Designing a small helical binder for a DinB family protein

The target is a DinB family protein from a Chloroflexota bacterium, and the sequence used here may be a single domain of it.

Target sequence: MPYDEPADLIASAEATIDTIALLLGDISEEVGDTPGAWSIAQILNHLLDTERRYFARVRRLRTESQPQMKVMPDADVTRLTALQAWKLFYKLRQRHIRLLRSLKPGEWRRSGTLSPIGKVTIAGIIRHMSAHDAAHTAQIARRLSGRPG

Starting binder, a minibinder of 73 residues: MTMIERTIKLISKESKVLKKKKKELKKLYRQLAEGPTDELVAETKRLFHKYMLTKSIVEMLEEDLAEDIAAAQ

Structure prediction before any mutation:
């Protein structure tokens, strides 16, 4: 990505929640009335689950010397409503952004292993998160239009 | 409401957001040219990323709309 500095990675993370908030509008009105309500709830539950995982990885990379981490399979699929999942994702993302803003420049290069992927850094984790965010933001927009895919 | 109608409505909504952000970005770029500060750079990056994500969504929906219209004929 051409804008790969820490400030850009933080800005991208913030852009996700602002953009999704605008797409969803008043969640109780739009989510409840659209044909894709079930699919939007699934996307938001997934975003919450992956946010918990991203946040945990960043915290370990910051606090441990070269942590050895695994990509864990989804152990449970929480069946929160779209509104519940959105509120929790938004709150956790804000905590995550505060953590990222607290990082010193050199901390962005702190590294460990994430099996089976390999060597990862905090910057790399957030870069991957940003791409993942964008894909699911697009997914939400398509579901809001009533589109299956 | 039909899928086509929903797509048009969403494009209209997001395009208004995009236009507002583009106008704000132009203002920030002019301010940067006059005297950059760390705060101004950070503010510009925040708005730039919001603008680019919204822009990508609008472009995707416009492509979707074109496909919808073609399929309806």
């Amino acid at each position: 990505m051409p804008y790969d500095e820490p400030a850009d990675l933080i800005a991208s993370a913030e852009a996700t929640i602002d953009t999704i908030a605008l797409l969803l509008g008043d969640i109780s009105e739009e989510v409840g009335d659209t044909p894709g309500a079930w699919s939007i709830a699934q996307i938001l539950n997934h975003l919450l689950d992956t946010e918990r995982r991203y946040f945990a990885r960043v915290r370990r990379l910051r606090t441990e010397s070269q942590p050895q981490m695994k990509v864990m399979p989804d152990a449970d699929v929480t069946r929160l409503t779209a509104l519940q999942a959105w509120k929790l994702f938004y709150k956790l993302r804000q905590r995550h952004i505060r953590l990222l803003r607290s990082l010193k420049p050199g901390e962005w290069r702190r590294s460990g292993t994430l099996s089976p992927i390999g060597k990862v850094t905090i910057a790399g984790i957030i870069r991957h998160m940003s791409a993942h965010d964008a894909a699911h933001t697009a997914q939400i927009a398509r579901r809001l239009s009533g589109r299956p895919g | 409401m039909t899928m086509i109608e929903r797509t048009i409505k969403l494009i209209s909504k997001e395009s208004k957001v995009l236009k507002k952000k583009k106008k704000e970005l132009k203002k920030l770029y002019r301010q940067l040219a006059e005297g950059p500060t760390d705060e101004l750079v950070a503010e510009t990056k925040r708005l730039f990323h919001k603008y680019m994500l919204t822009k990508s969504i609008v472009e995707m929906l416009e492509e979707d709309l074109a496909e919808d219209i073609a399929a309806a004929q």

The site is mostly helical. It includes the target's stretch from A7 to L23, which mixes acidic and nonpolar side chains, and the stretch from T137 to R147, where small residues lie beside arginines. The binder meets it with two helices. Every structure and binding outcome here is computed, and none is measured.

1. Q: What is the verdict on H49G with D64E? A: Strongly detrimental, by prediction. Both positions lie on the binder's second helix. In the starting design, H49 hydrogen bonds to target D8 and rests against A11 and S12, while binder D64 forms salt bridges with target R142 and R147. The candidate cannot be placed reliably on the target. Glycine may loosen the helix, or the longer glutamate may suit the arginines poorly, but the two effects cannot be separated. The starting design remains the running best.

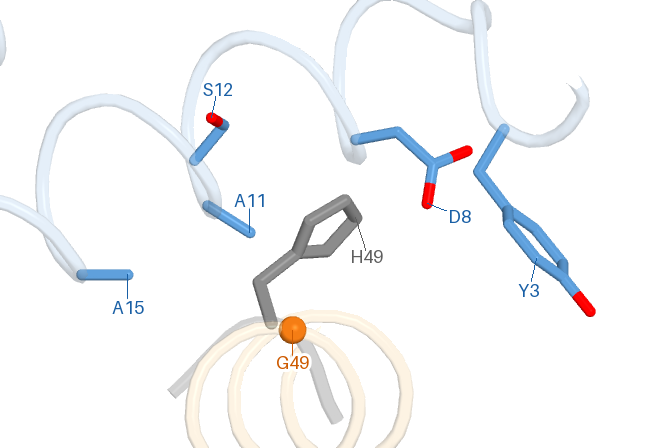
H49G overlaid on the earlier pose near target D8, A11 and S12, with the old side chain gray, the new one orange and target residues blue. These views use one predicted model apiece and draw its polar contacts as dashes; the text follows the consensus of the predictions, so the two can differ.

2. Q: Could you tell me whether L10M with H49R improves affinity? A: No, predicted affinity drops sharply. Binder L10, on the first helix, ordinarily touches target A141, and binder H49 sits against target D8, A11 and S12. No dependable complex emerges for this candidate. A long, charged arginine may fit that spot badly, though the methionine could also be responsible. Neither substitution is kept.

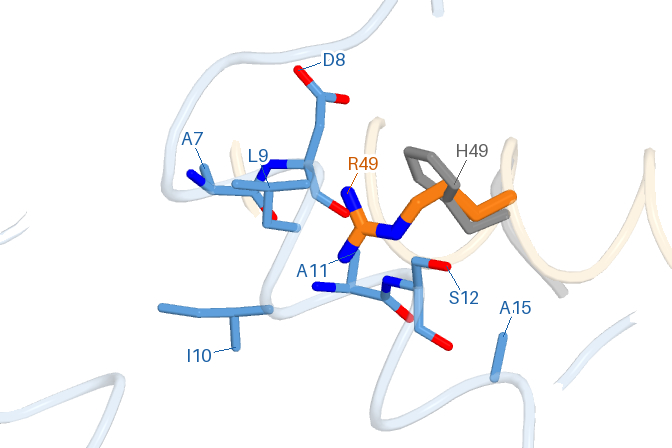
H49R overlaid on the earlier pose near target D8, A11 and S12.

3. Q: How would you characterise the impact of M3R with K45R on the bound state? A: The modelled bound state is stabilised. On the second helix, R45 keeps the lysine's salt bridge to target D8, loses the one to E5 and adds contact with A11. On the first, R3 lies against target R147 despite their like charges. Binder K13 and D64 also gain hydrogen bonds, to target L23 and R147 respectively. Closer packing may explain the gain, but neither substitution can be credited alone. Both enter the running best.

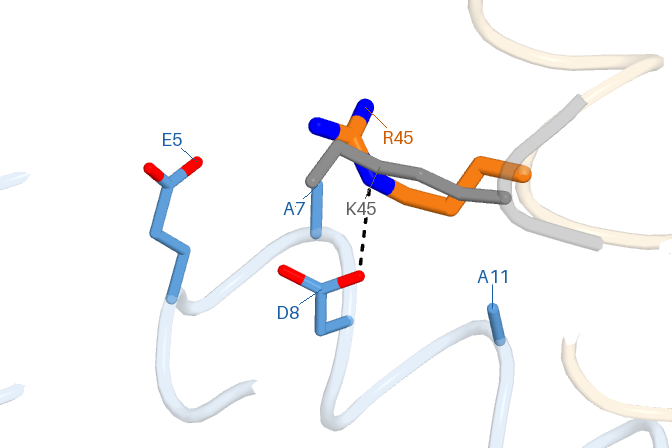
K45R beside target E5, A7, D8 and A11.

4. Q: Does R3K with R6F weaken the interaction? A: Yes, it is predicted to weaken it greatly. Binder K3 stays near target R147, still with a like charge, and also touches G146. Binder F6 keeps the arginine's contact with target S145 but loses V31. An aromatic ring may be a poor replacement for a flexible, charged side chain here, although these modest changes hardly explain so large a fall. The pair is dropped.

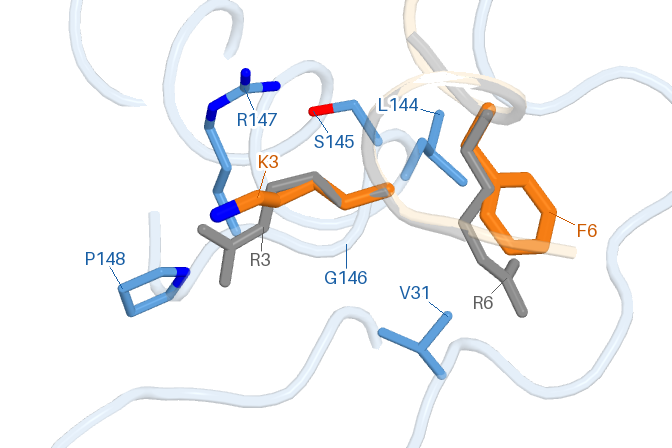
R3K and R6F beside target V31, S145, G146 and R147.

5. Q: Can you tell me whether R6F with D64E improves or worsens binding? A: It worsens predicted binding severely. In the running best, R6 rests on target V31 and S145, and binder D64 pairs with target R142 and R147. The candidate has no trustworthy placement from which to read new contacts. Each substitution has now appeared in two poor candidates, which casts suspicion on both without isolating either. The running best stands.

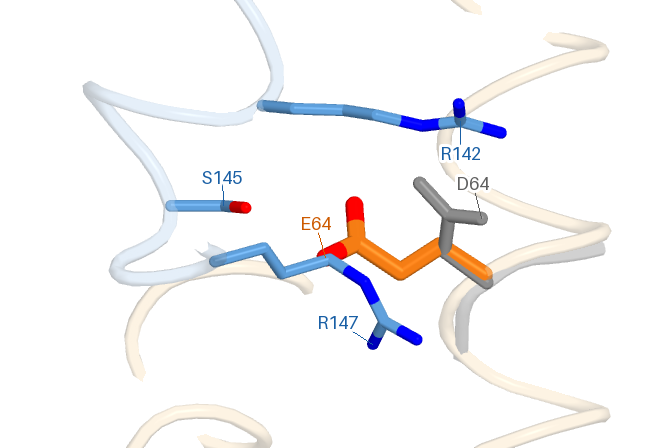
D64E overlaid on the earlier pose near target R142, S145 and R147.

6. Q: What is the expected affinity change for K21L with I57A? A: A large predicted decrease. Binder K21, on the first helix, forms a salt bridge with target D18, and binder I57, on the second, leans on target T137 and A138. With both replaced, the binding arrangement becomes uncertain. Leucine cannot supply the charge and alanine covers much less surface, so either loss could matter. Both substitutions are discarded.

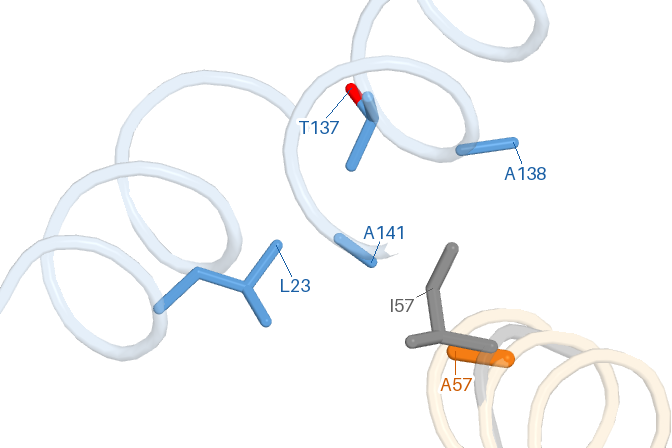
I57A overlaid on the earlier pose near target L23, T137, A138 and A141.

7. Q: And the verdict on E14M? A: Beneficial, by prediction. The binder's E14, on the first helix, holds a charged group near target L23. Methionine reaches both L22 and L23, and its flexible, nonpolar chain probably suits these leucines better. Binder L10 and V17 gain contacts with the same patch, and binder T7 meets target R147, although binder D64 loses its salt bridge to that arginine. E14M joins M3R and K45R in the running best.

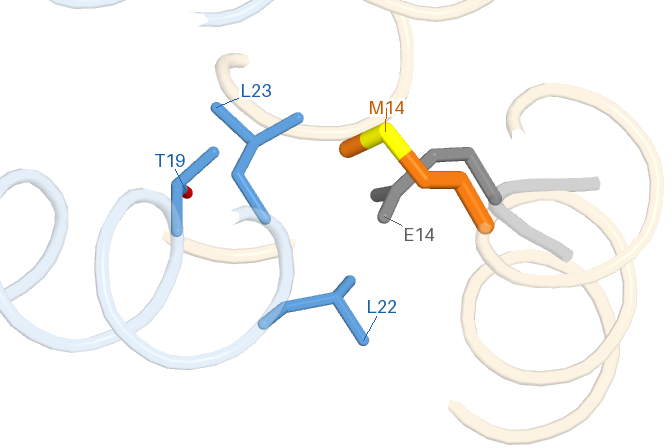
E14M beside target T19, L22 and L23.

8. Q: Would you tell me whether E34A improves affinity? A: No, predicted affinity holds about steady. Position 34, on the binder's first helix, makes no lasting contact with the target as either glutamate or alanine, which probably explains the indifference. The salt bridge from binder D64 to target R147 returns without evident benefit. The substitution is not carried forward.

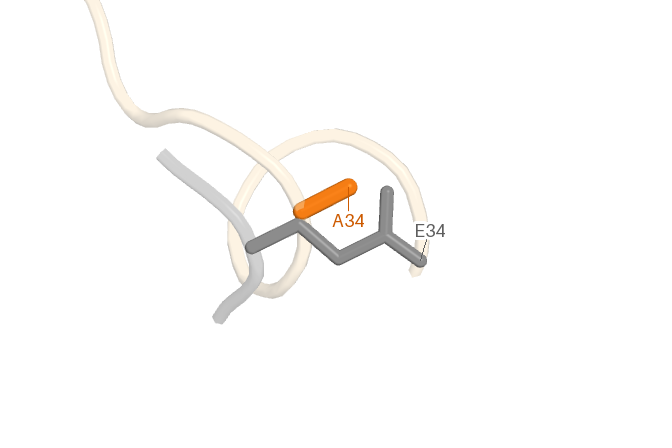
E34A, with no target residue close enough to be drawn.

9. Q: How does K50A affect the bound state? A: The modelled bound state is essentially unaltered. Binder K50, on the second helix, lies along target E14, A15 and D18 and forms a salt bridge with that glutamate. Alanine only grazes target A15, D18 and T19, and binder R46 also loses its bridge to target E14. These charge pairs seem to add little, perhaps because water competes for them. The running best keeps K50.

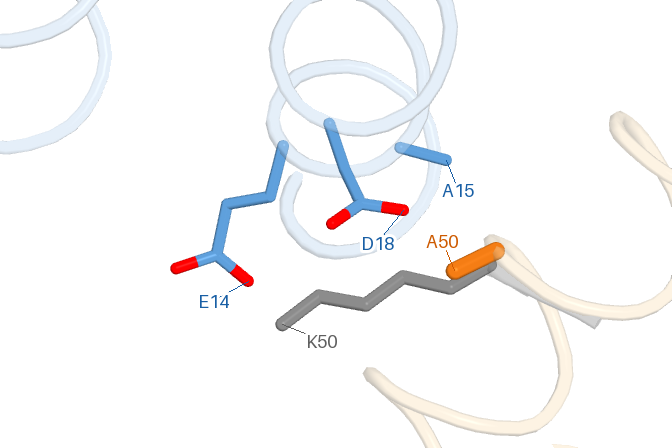
K50A beside target E14, A15 and D18.

10. Q: Does R45Q weaken the interaction between binder and target? A: No, the computed interaction is essentially unaffected. Glutamine retains the arginine's packing against target A7 and D8, and replaces the salt bridge to D8 with a hydrogen bond. Elsewhere, binder T7 loses touch with target R147. A neutral hydrogen bond donor apparently serves about as well as a positive charge here. R45 stays.

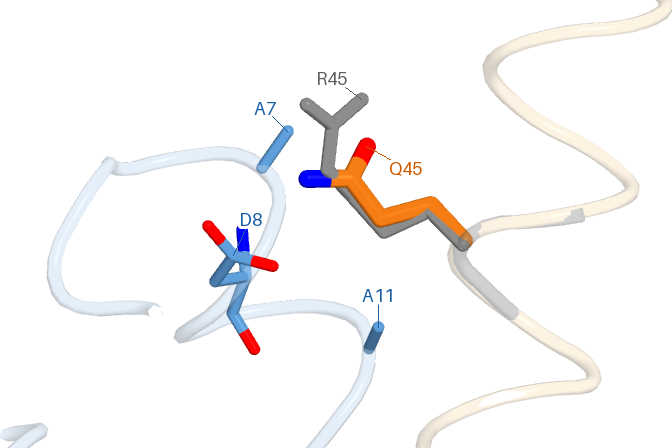
R45Q beside target A7, D8 and A11.

11. Q: Does D64Q improve or worsen binding? A: Neither; the prediction looks neutral. Glutamine gives up the salt bridge to target R142, but lies against both R142 and R147, keeps the backbone hydrogen bond with R147 and also bonds to it through the side chain. Binder R3 and T7 lose contact with target G146 and R147 respectively. The new polar contact may offset the lost charge. D64 is retained.

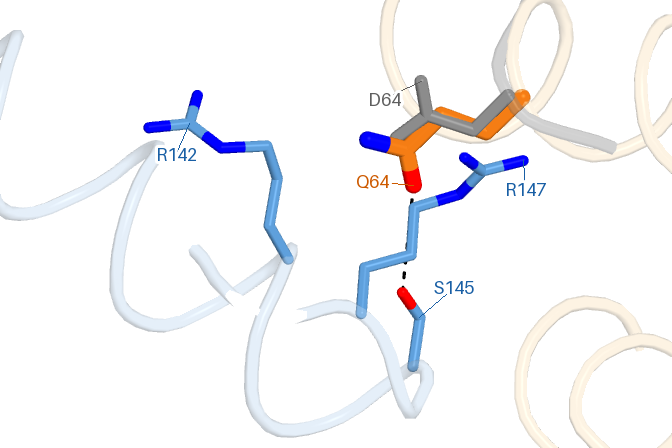
D64Q beside target R142, S145 and R147.

12. Q: What affinity change is expected for K21Y with H49Y? A: None to speak of is predicted. Binder Y21 loses the salt bridge to target D18 and finds no regular partner, while binder K50 switches from target E14 to D18, possibly compensating. Binder Y49 preserves the histidine's contacts, including the hydrogen bond to target D8, and also reaches Y3. Another polar ring seems acceptable there, but neither substitution is adopted.

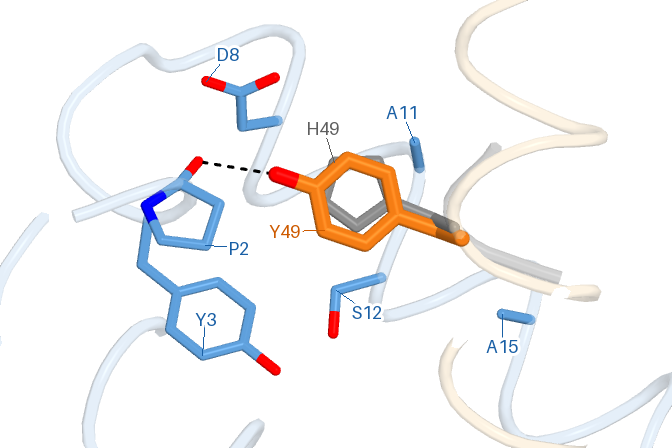
H49Y beside target Y3, D8, A11 and S12.

13. Q: What is the verdict on R46M with F48M? A: Neutral, as computed. Both sit on the binder's second helix. M46 trades a salt bridge with target E14 for packing on A11 and E14, and removes a positive charge from beside target R101. Binder M48 loses the phenylalanine's contact with target Y3, and binder K50 leaves target E14. Gains and losses may cancel, or each may be small. The running best is unchanged.

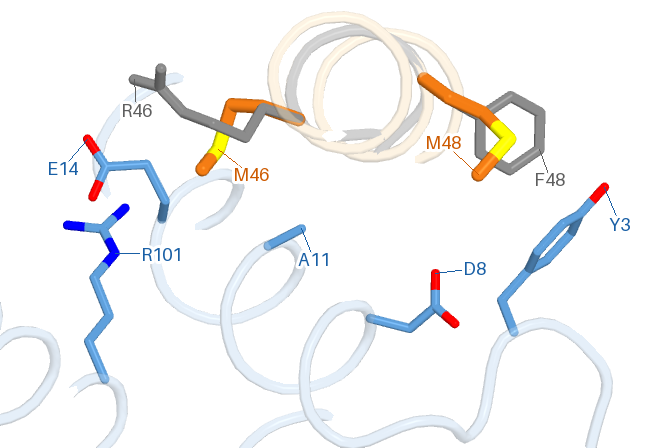
R46M and F48M beside target Y3, A11, E14 and R101.

14. Q: May I ask whether H49S improves affinity? A: No, predicted affinity stays much the same. Serine touches only target A11, giving up the histidine's hydrogen bond to D8 and its packing on D8 and S12. Those contacts therefore look dispensable. The earlier falls with glycine and arginine more likely reflect something particular to those residues, or the substitutions accompanying them. H49 remains.

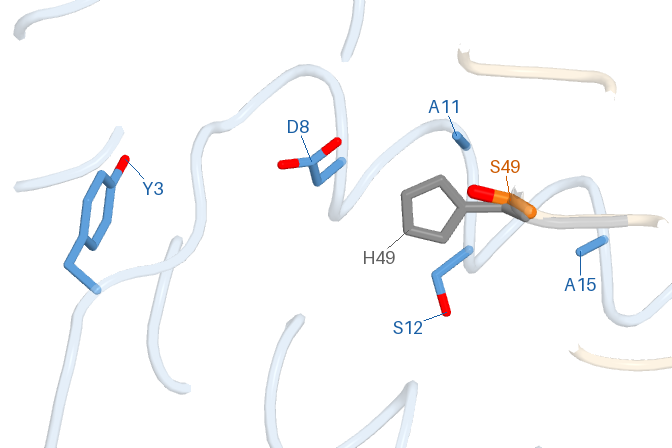
H49S beside target D8, A11 and S12.

15. Q: How would you characterise the impact of L10Y with K13I on the bound state? A: Its predicted stability is about the same. On the binder's first helix, Y10 meets target L144 in place of L23 and A141. Binder I13 cannot make the lysine's hydrogen bonds to the backbone of target L22 and L23, and only brushes D26. Binder D64 regains its bridge to target R147, while binder T7 and K50 lose contacts. The new interactions may balance the losses, and the pair is set aside.

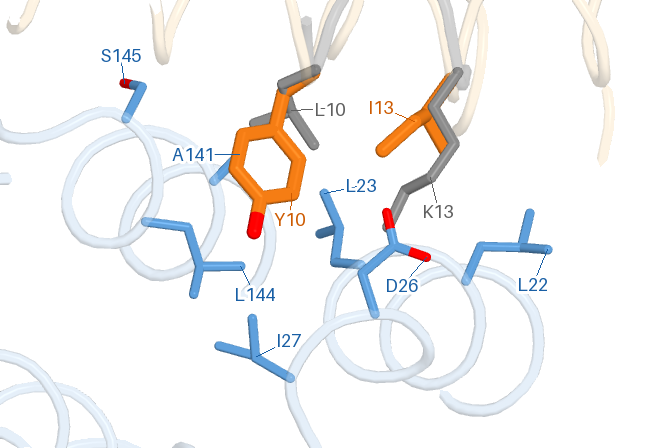
L10Y and K13I beside target L22, L23, D26, A141 and L144.

16. Q: Does K21R weaken the interaction? A: No, the modelled interaction is essentially unaffected. Arginine keeps the lysine's salt bridge to target D18, so either positive side chain appears to serve. Binder H49 gains contact with target Y3 and binder T54 hydrogen bonds to target T19, while binder K50 loses its bridge to target E14. K21 is kept.

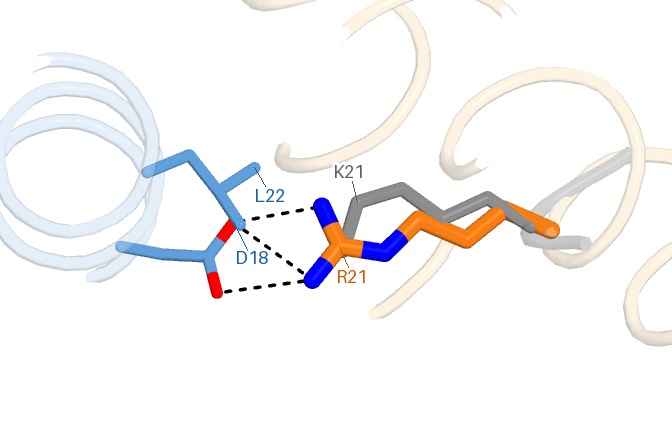
K21R beside target D18 and L22.

The best design overall is candidate 7, carrying M3R, E14M and K45R. It is predicted to bind far better than the starting design, and its interface is modelled with confidence.

Final sequence: MTRIERTIKLISKMSKVLKKKKKELKKLYRQLAEGPTDELVAETRRLFHKYMLTKSIVEMLEEDLAEDIAAAQ

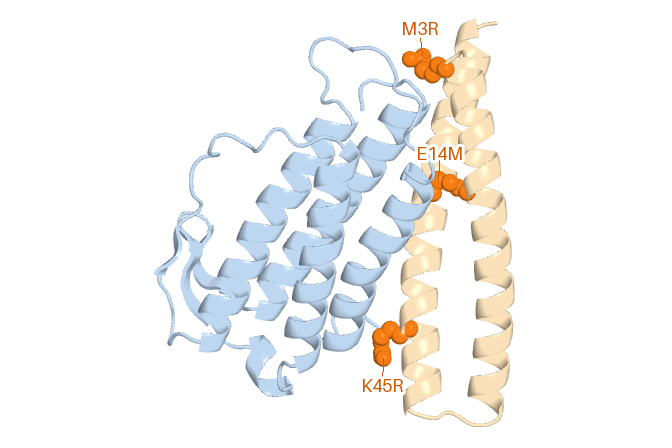
The whole final complex, with the target pale blue, the binder pale orange and the side chains that differ from the start as orange spheres.

What does this target want from a binder? The predictions favor nonpolar cover for target L22 and L23, supplied by binder L10, M14 and V17. Methionine in place of glutamate at 14 is the only gain traced to a single substitution. On the second helix, binder L53, I57, M60 and L61 extend that packing over target A15, T19, T137, A138 and A141, though none is tested alone.

Around this core, the predictions favor polar partners for the target's charges: arginine or glutamine at binder 45 for target D8, aspartate or glutamine at binder 64 for target R142 and R147, and lysine or arginine at binder 21 for target D18, although that last bridge can be spared. R3 and R45 help as a pair. Binder position 49 accepts histidine, serine or, alongside K21Y, tyrosine, and positions 34, 46, 48 and 50 tolerate the substitutions tried.

The predictions also favor keeping binder R6 and a substantial nonpolar side chain at 57. R6F and D64E are the first substitutions to avoid, with caution also over H49G, H49R, I57A, K21L, L10M and R3K. Every large predicted loss comes from a pair, so the blame for each remains uncertain.